Client: What chemical problem does this site on the HutD family protein from Microbacteriaceae pose for a minibinder?

Consultant: It mixes strands bearing greasy side chains with glycine-rich loops and several arginines. A binder has to cover the nonpolar surface while accommodating exposed backbone and positive charge. Every structure and binding effect discussed here is computed, not measured.

Client: The target sequence is: MERGAAIRPVRELPATRWRNGLGMTRQVASSSGSEQPDWRISIATVTDGTAFSTFSGYGRAFTPLAAGRISLLQGGVELSPDADGAVRFDGGVAISARVRGGASLAVNVMARTGLHECSRWRTVTGDFVNDDPSIRAVILAGGAVATLDGVKVSAPAVIEPGSFVQCTRARFLEIHICSTTTDSSYRQGHLS

The starting binder, 63 residues long, is: GPEDLLDFFDEDEEDGKEFVRMFIKKYRSGKLNKSELLNAVMVIFDFFGVDKPEEELLKIIEQ

Predicted complex (target, then binder):
């Protein structure tokens, strides 16, 4: 059984230009509509030499959507990615980016201290279901052509919560954010 | 020429045009080479949902 359109093209996501003019962000998901949500997930363009805004009280995880194009530096020293390519740092710390090729794309996760987040890459052929309550976003990565429900889809795109899709060589970044203290009580009143 | 790349954006996509203008300026001043301009444009096009093959973009840049 095929479901209806379960994919949201990135161009349809709300976009904000950075104050410094060196990047743009599209919001994928947020724990609330407030200006200081418990967590927020976005896709950003990043240009070479970009300095990131600081967000005290948040941890950040920054995952390039294309391998080997972005290096994050603190005080001139490159931060190390984890096994899934995520670079994690305190949101209150000054970070700059070096970008091969002028510009690149990355996923940015911000989560308040006390929340746990991880980003995991998956390659899927066959059934995929976005129904795990700890998954806050599923993002189809750029660069490769994937087929979802028999339709060719260009990345980046977001797979909506609750969706079933039939995949052929889909590469997803799954973003998990969970906590026993805040997750269930914070869902009231915000779903987009 | 590279300025023709701006024609792929809709009128309400001014932020995309401004990024591409910035990269074209860097290319014209020698701060980006041709390969870097092509890559940067492809990234911006992906972000804005402009689906054009790399070969077409390269031809435009080289004109």
């Amino acid at each position: 059984m095929e479901r209806g359109a379960a994919i949201r093209p990135v161009r349809e996501l709300p976009a904000t230009r950075w104050r410094n003019g060196l990047g743009m962000t599209r919001q994928v998901a947020s724990s609330s509509g407030s200006e200081q949500p418990d967590w927020r997930i976005s896709i950003a363009t990043v240009t070479d030499g970009t300095a990131f805004s600081t967000f005290s009280g948040y941890g950040r995880a920054f995952t390039p959507l294309a391998a080997g194009r972005i290096s994050l530096l603190q005080g001139g020293v490159e931060l190390s990615p984890d096994a899934d390519g995520a670079v994690r740092f305190d949101g209150g710390v000054a970070i700059s980016a070096r970008v091969r090729g002028g510009a690149s794309l990355a996923v940015n996760v911000m989560a308040r201290t006390g929340l746990h987040e991880c980003s995991r890459w998956r390659t899927v052929t066959g059934d995929f279901v976005n129904d795990d309550p700890s998954i806050r976003a599923v993002i189809l990565a750029g660069g490769a052509v994937a087929t979802l429900d028999g339709v060719k889809v260009s990345a980046p795109a977001v797979i909506e919560p609750g969706s079933f899709v039939q995949c052929t060589r889909a590469r997803f970044l799954e973003i998990h954010i969970c906590s026993t203290t805040t997750d269930s009580s914070y869902r009231q009143g915000h779903l987009s | 020429g590279p300025e023709d790349l701006l024609d792929f954006f809709d009128e309400d996509e001014e932020d995309g045009k401004e990024f591409v203008r910035m990269f074209i300026k860097k290319y014209r001043s020698g701060k980006l080479n041709k390969s870097e301009l092509l890559n940067a444009v492809m990234v911006i096009f992906d972000f804005f949902g402009v689906d054009k093959p790399e070969e077409e973009l390269l031809k435009i840049i080289e004109q």

How does it sit?

Consultant: Its third helix lies against the target's strands and a glycine loop. The second helix adds phenylalanines and, along with the loop before it, acidic side chains that meet target arginines. This design is the running best to begin with.

Client: Take A40->S + I44->V, both in the binder's third helix.

Consultant: That variant comes out behind in the prediction. A40 rests against target G102 and makes a backbone hydrogen bond with G101, while I44 leans on target T45. Serine adds polarity and valine shortens the reach, but the new complex is too uncertain to show which matters.

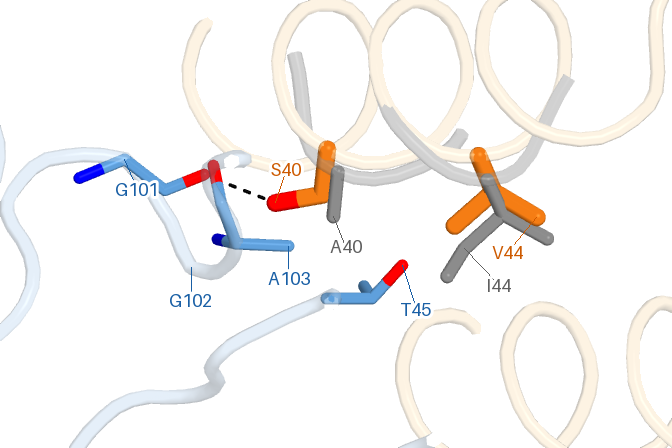
A40->S + I44->V near target T45, G101 and G102, with old side chains gray, new ones orange and target residues blue. Only one of the repeated predictions is pictured each time, with dashes for its possible hydrogen bonds; only those that persist from model to model count as bonds in the text.

Client: What about E18->D + F47->W?

Consultant: It is inferior by the score. E18, in the second helix, forms a salt bridge with target R17. F47, in the third, nestles among target M24, T25, R26, I43, A44, T45 and L105. Aspartate may fall short or tryptophan may crowd the site, though no dependable arrangement emerges to check either idea.

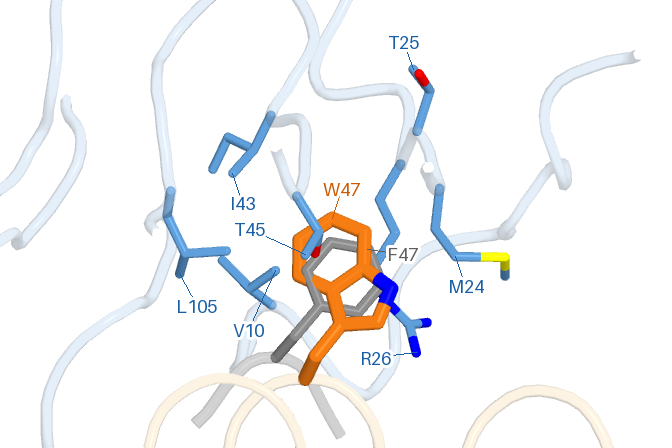
F47->W beside target M24, R26, I43, T45 and L105.

Client: And F23->L + F47->Y?

Consultant: The prediction puts it far behind. The second helix loses the F23 ring that covers target T47, G102 and A103, and position 47 gains a hydroxyl in largely nonpolar surroundings. Either could be costly, and the binder's placement becomes unclear.

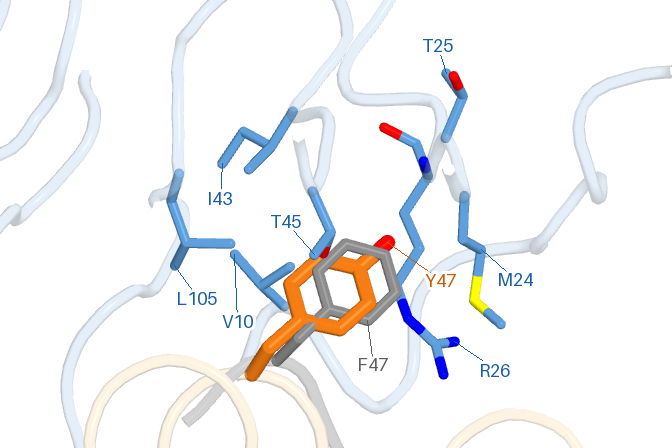
F47->Y with target M24, R26, I43, T45 and L105.

Client: How does F19->L + F47->A fare?

Consultant: By the score, it is far inferior, with no trustworthy docking. F19, in the second helix, lies over target L22, G23 and M24, and F47 also touches M24. Shrinking both presumably leaves a continuous patch poorly covered, although their separate effects are unknown.

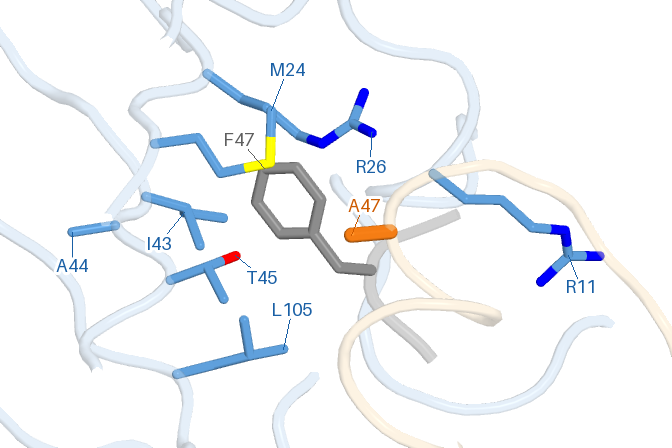
F47->A amid target M24, R26, I43, A44, T45 and L105.

Client: Consider N39->V + V43->F, in the third helix.

Consultant: This pair falls far behind in the prediction. N39 hydrogen-bonds to target R69 and the backbone of G101 and A103, which a valine side chain cannot do. V43 fits against target A103, S104 and L105, where a ring may be too bulky. Both explanations are inferences, since the modelled complex is unreliable.

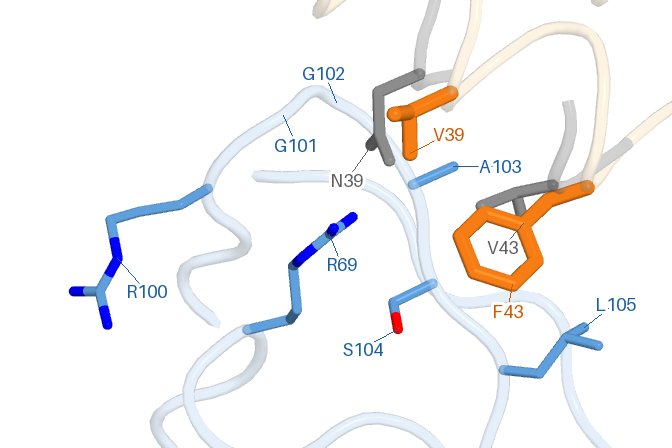
N39->V + V43->F near target R69, G101, A103, S104 and L105.

Client: What does F47->M do alone?

Consultant: It comes out behind in the prediction. Methionine keeps the greasy character but trades a flat, rigid ring for a flexible chain. In this binder, that may define the fit around target M24 and L105 less well, though its new contacts cannot be read with confidence.

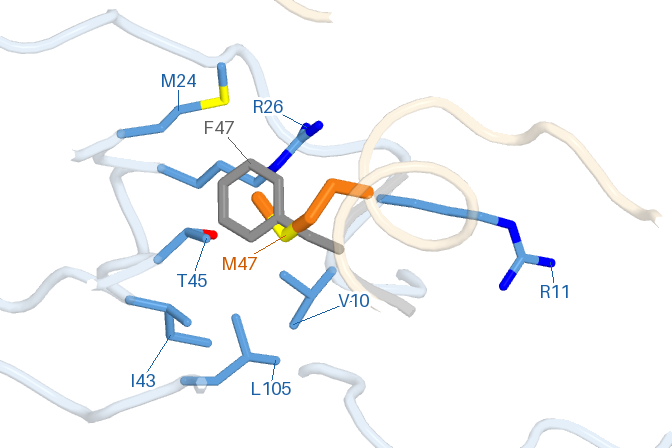
F47->M among target V10, M24, R26, I43 and L105.

Client: Suppose the replacements are E18->L + I44->L.

Consultant: The score rates that variant inferior. Leucine at 18 cannot keep the salt bridge to target R17, and at 44 it shifts the branch point of the side chain meeting target T45. The binding geometry is left unsettled, and so is the blame.

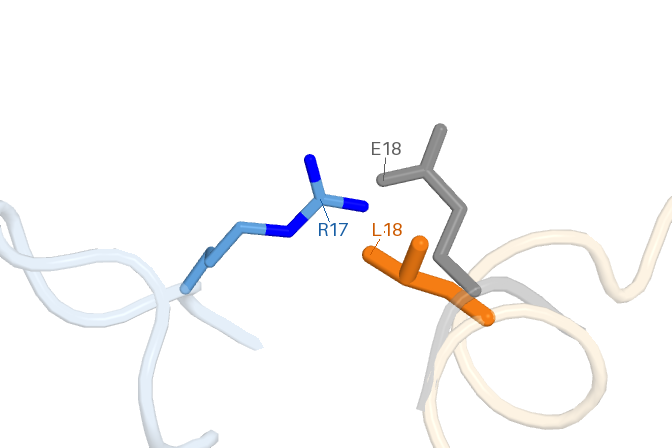
E18->L next to target R17.

Client: And E13->M + E18->L?

Consultant: It also lands behind in the prediction. E13, in the loop before the second helix, pairs with target R11, as E18 does with R17. Making both nonpolar plausibly weakens the attraction to these arginines, but there is no credible new structure to inspect.

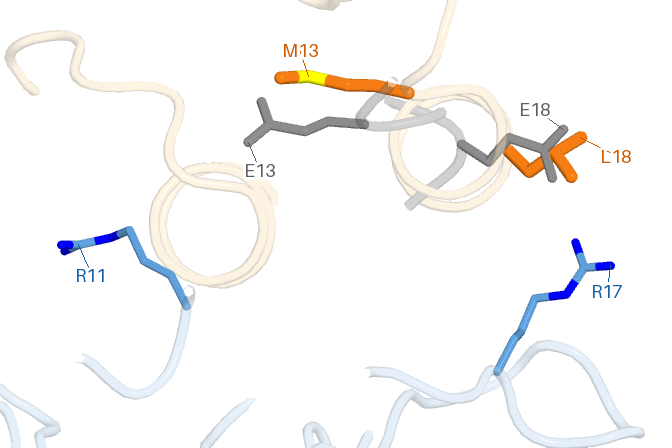
E13->M + E18->L with target R11 and R17.

Client: Where does E13->R + F48->Y stand?

Consultant: Far behind in the prediction, with the binder's position in doubt. Arginine brings positive charge where E13 pairs with target R11. F48, in the third helix, touches target M24 and hydrogen-bonds to R11 through backbone. Tyrosine could keep that bond, so repulsion or an awkward hydroxyl is the likelier trouble.

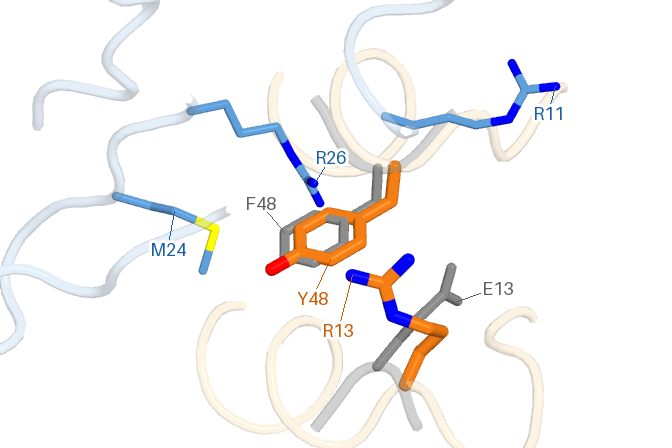
E13->R + F48->Y around target R11, M24 and R26.

Client: What happens with A40->S by itself?

Consultant: It is about level by the score, so the starting design remains the running best. Serine hydrogen-bonds to the backbone of target G101, while alanine's contact with G102 is gone. A small polar residue seems tolerated, which suggests that the earlier setback involves I44->V, alone or in combination.

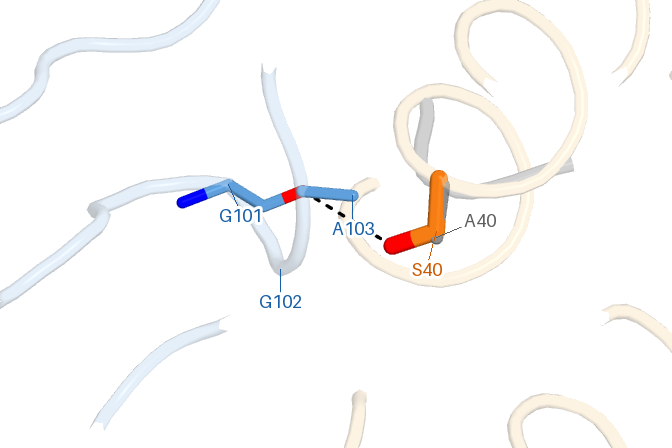
A40->S beside target G101, G102 and A103.

Client: How about N39->T + F47->T?

Consultant: That combination is far inferior by the score and yields no convincing complex. Threonine can hydrogen-bond, but may not reach asparagine's partners, target R69, G101 and A103. At 47, it offers much less nonpolar surface than phenylalanine to target M24 and L105.

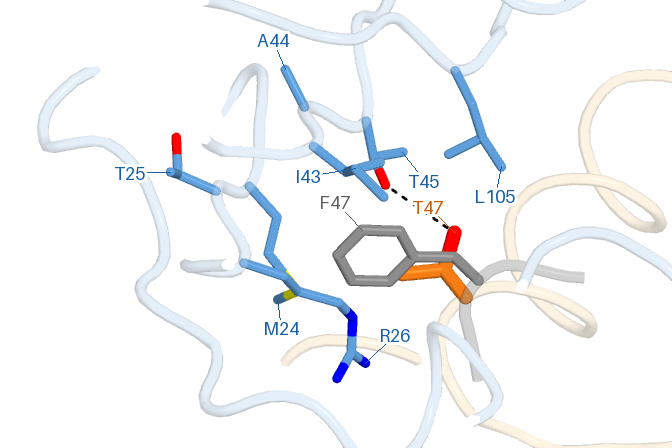
F47->T facing target M24, R26, I43, T45 and L105.

Client: What comes of E13->Q + D15->N?

Consultant: The variant comes out behind in the prediction. Q13 has no lasting hold on the target, where E13 pairs with R11. In the second helix, N15 makes a hydrogen bond to target R17 in place of D15's salt bridge and no longer touches M24. Binder F47 also loses target L105. Neutral amides appear to be poor substitutes for this pair of acids.

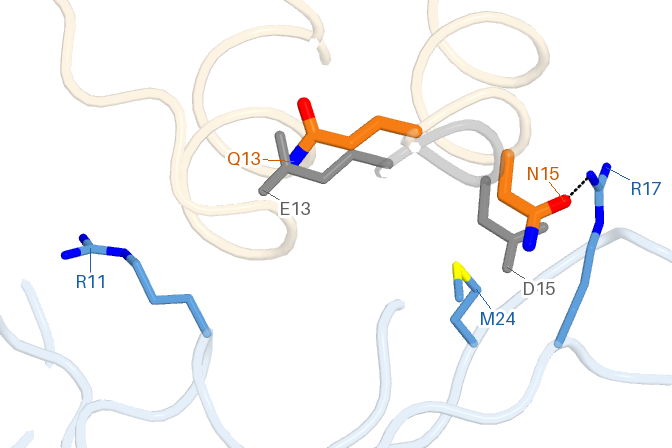
E13->Q + D15->N near target R11, R17 and M24.

Client: And E18->R + F23->L?

Consultant: It ranks as inferior by the score. Position 18 now carries the same charge as its former partner, target R17, and leucine offers less surface than F23 to target T47, G102 and A103. The resulting arrangement is too doubtful to separate those possible costs.

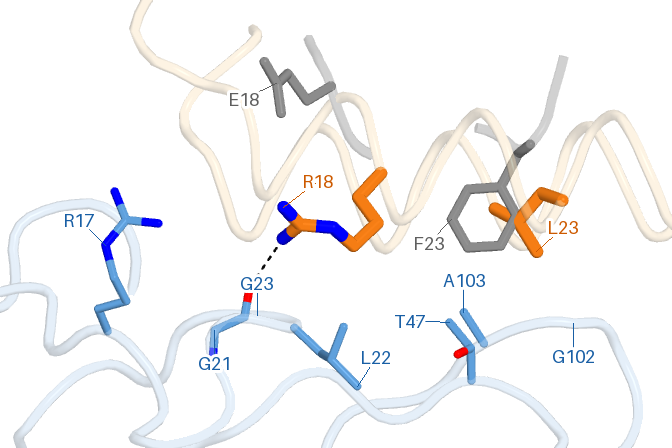
E18->R + F23->L with target R17, T47, G102 and A103.

Client: What about E13->D + L37->F?

Consultant: This variant comes out ahead in the prediction and becomes the running best. The shorter acid at 13 gives up the salt bridge to target R11, and position 37, in the third helix, has no persistent target contact before or after. Binder F47 newly reaches target V10. A subtle repositioning is possible, but the contacts don't really explain the gain or credit either replacement.

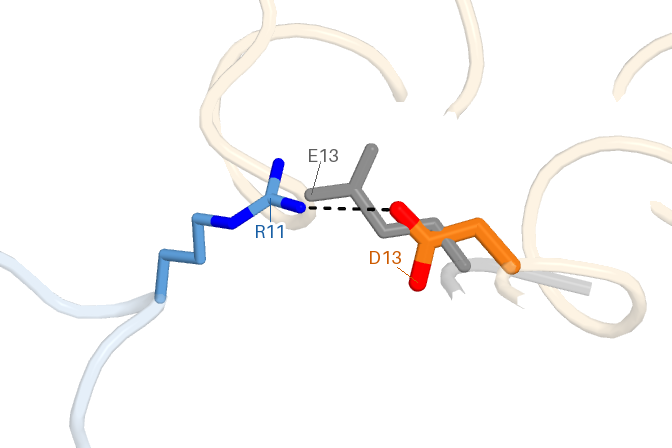
E13->D beside target R11.

Client: On that background, what does E36->R do?

Consultant: It drops far behind in the prediction, and the docking becomes uncertain. E36, in the third helix, rests against target G101. That residue follows target R100, so reversing the charge could introduce repulsion, although the original contact is not a salt bridge.

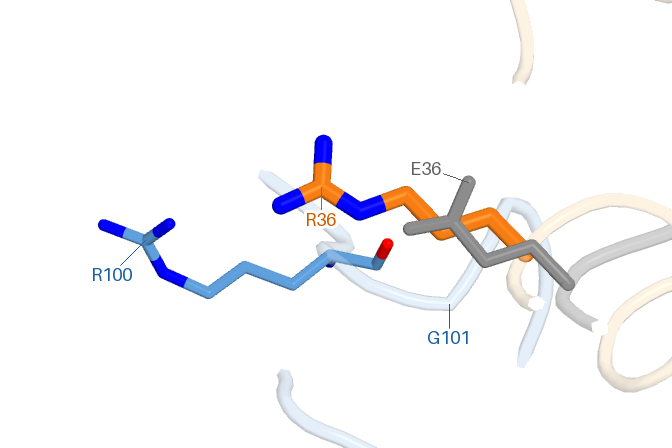
E36->R near target R100 and G101.

Client: And F47->L?

Consultant: Leucine is inferior by the score. It keeps the backbone hydrogen bond to target R26 and still touches T45, but loses the ring's contacts with V10, M24, I43, L105 and their neighbors. Binder V43 also slips off target S104. Being greasy seems insufficient without the reach to span this patch.

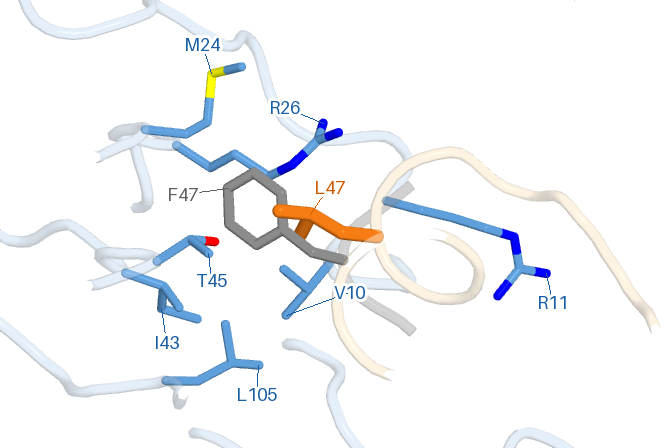
F47->L among target V10, M24, R26, I43, T45 and L105.

Client: How does D46->A, in the third helix, compare?

Consultant: The prediction places it ahead, making it the running best. D46 presses against target P156, whereas alanine only grazes it. Proline offers a carboxylate no charge partner, so the replacement may spare the cost of stripping water from an acid. Alanine also suits a helix well.

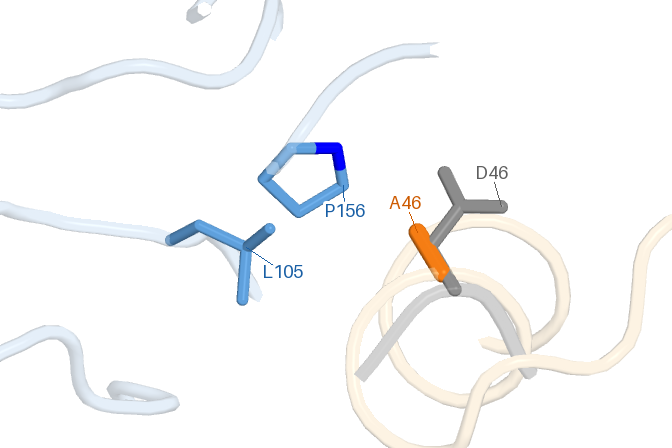
D46->A near target L105 and P156.

Client: What is the result of D10->R + F47->M?

Consultant: It is superior by the score and takes over as the running best. Binder D10, in the loop, has no regular target contact, while R10 lies against target R11 despite their like charges. Compared with the ring in the preceding design, M47 keeps target M24, R26 and L105, gains V10 and I43, and loses T25, A44 and T45.

Binder D13 now forms a salt bridge with target R11, and D15 settles against R17 while leaving M24. Binder F19 loses target T47. Since F47->M alone is inferior in the starting design, its value seems to depend on context, and neither replacement can take sole credit.

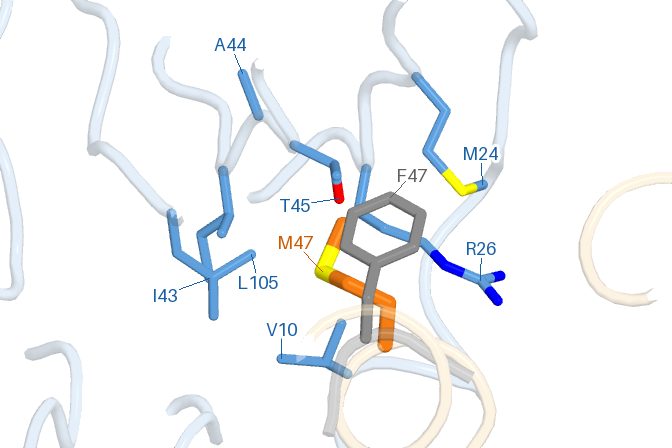
F47->M with target V10, M24, R26, I43, T45 and L105.

Client: Which design is best overall?

Consultant: That last one, carrying D10->R + E13->D + L37->F + D46->A + F47->M. It comes out far ahead of the start in the prediction, with a confidently modelled interface.

Its sequence is: GPEDLLDFFREDDEDGKEFVRMFIKKYRSGKLNKSEFLNAVMVIFAMFGVDKPEEELLKIIEQ

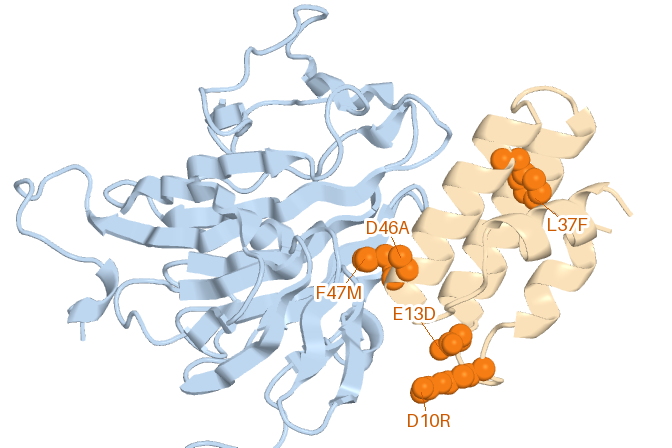
The whole final complex, with the target pale blue, the binder pale orange and side chains that differ from the start as orange spheres.

Client: So what does this target want from a binder?

Consultant: The predictions favor a nonpolar core with polar edges. Binder F19, F23 and F48 cover the surface around target M24, T47 and G102, while V43 meets A103 through L105. Position 47 calls for a hydrophobic side chain with reach: phenylalanine, or methionine in the final setting. Against the target's glycine loop, they favor N39 for backbone hydrogen bonds, a small residue at 40, and E36. Acids at 13, 15 and 18 face target R11 and R17, and alanine is preferred to aspartate at 46. Binder R10 and F37 belong to superior variants, but their individual worth is unknown.

The clearest things to avoid are arginine at 36 and leucine at 47. Evidence from paired replacements also argues against removing or reversing the acids facing the arginines, shrinking F19 or F23, altering N39, V43 or I44, and putting a small, polar or oversized side chain at 47.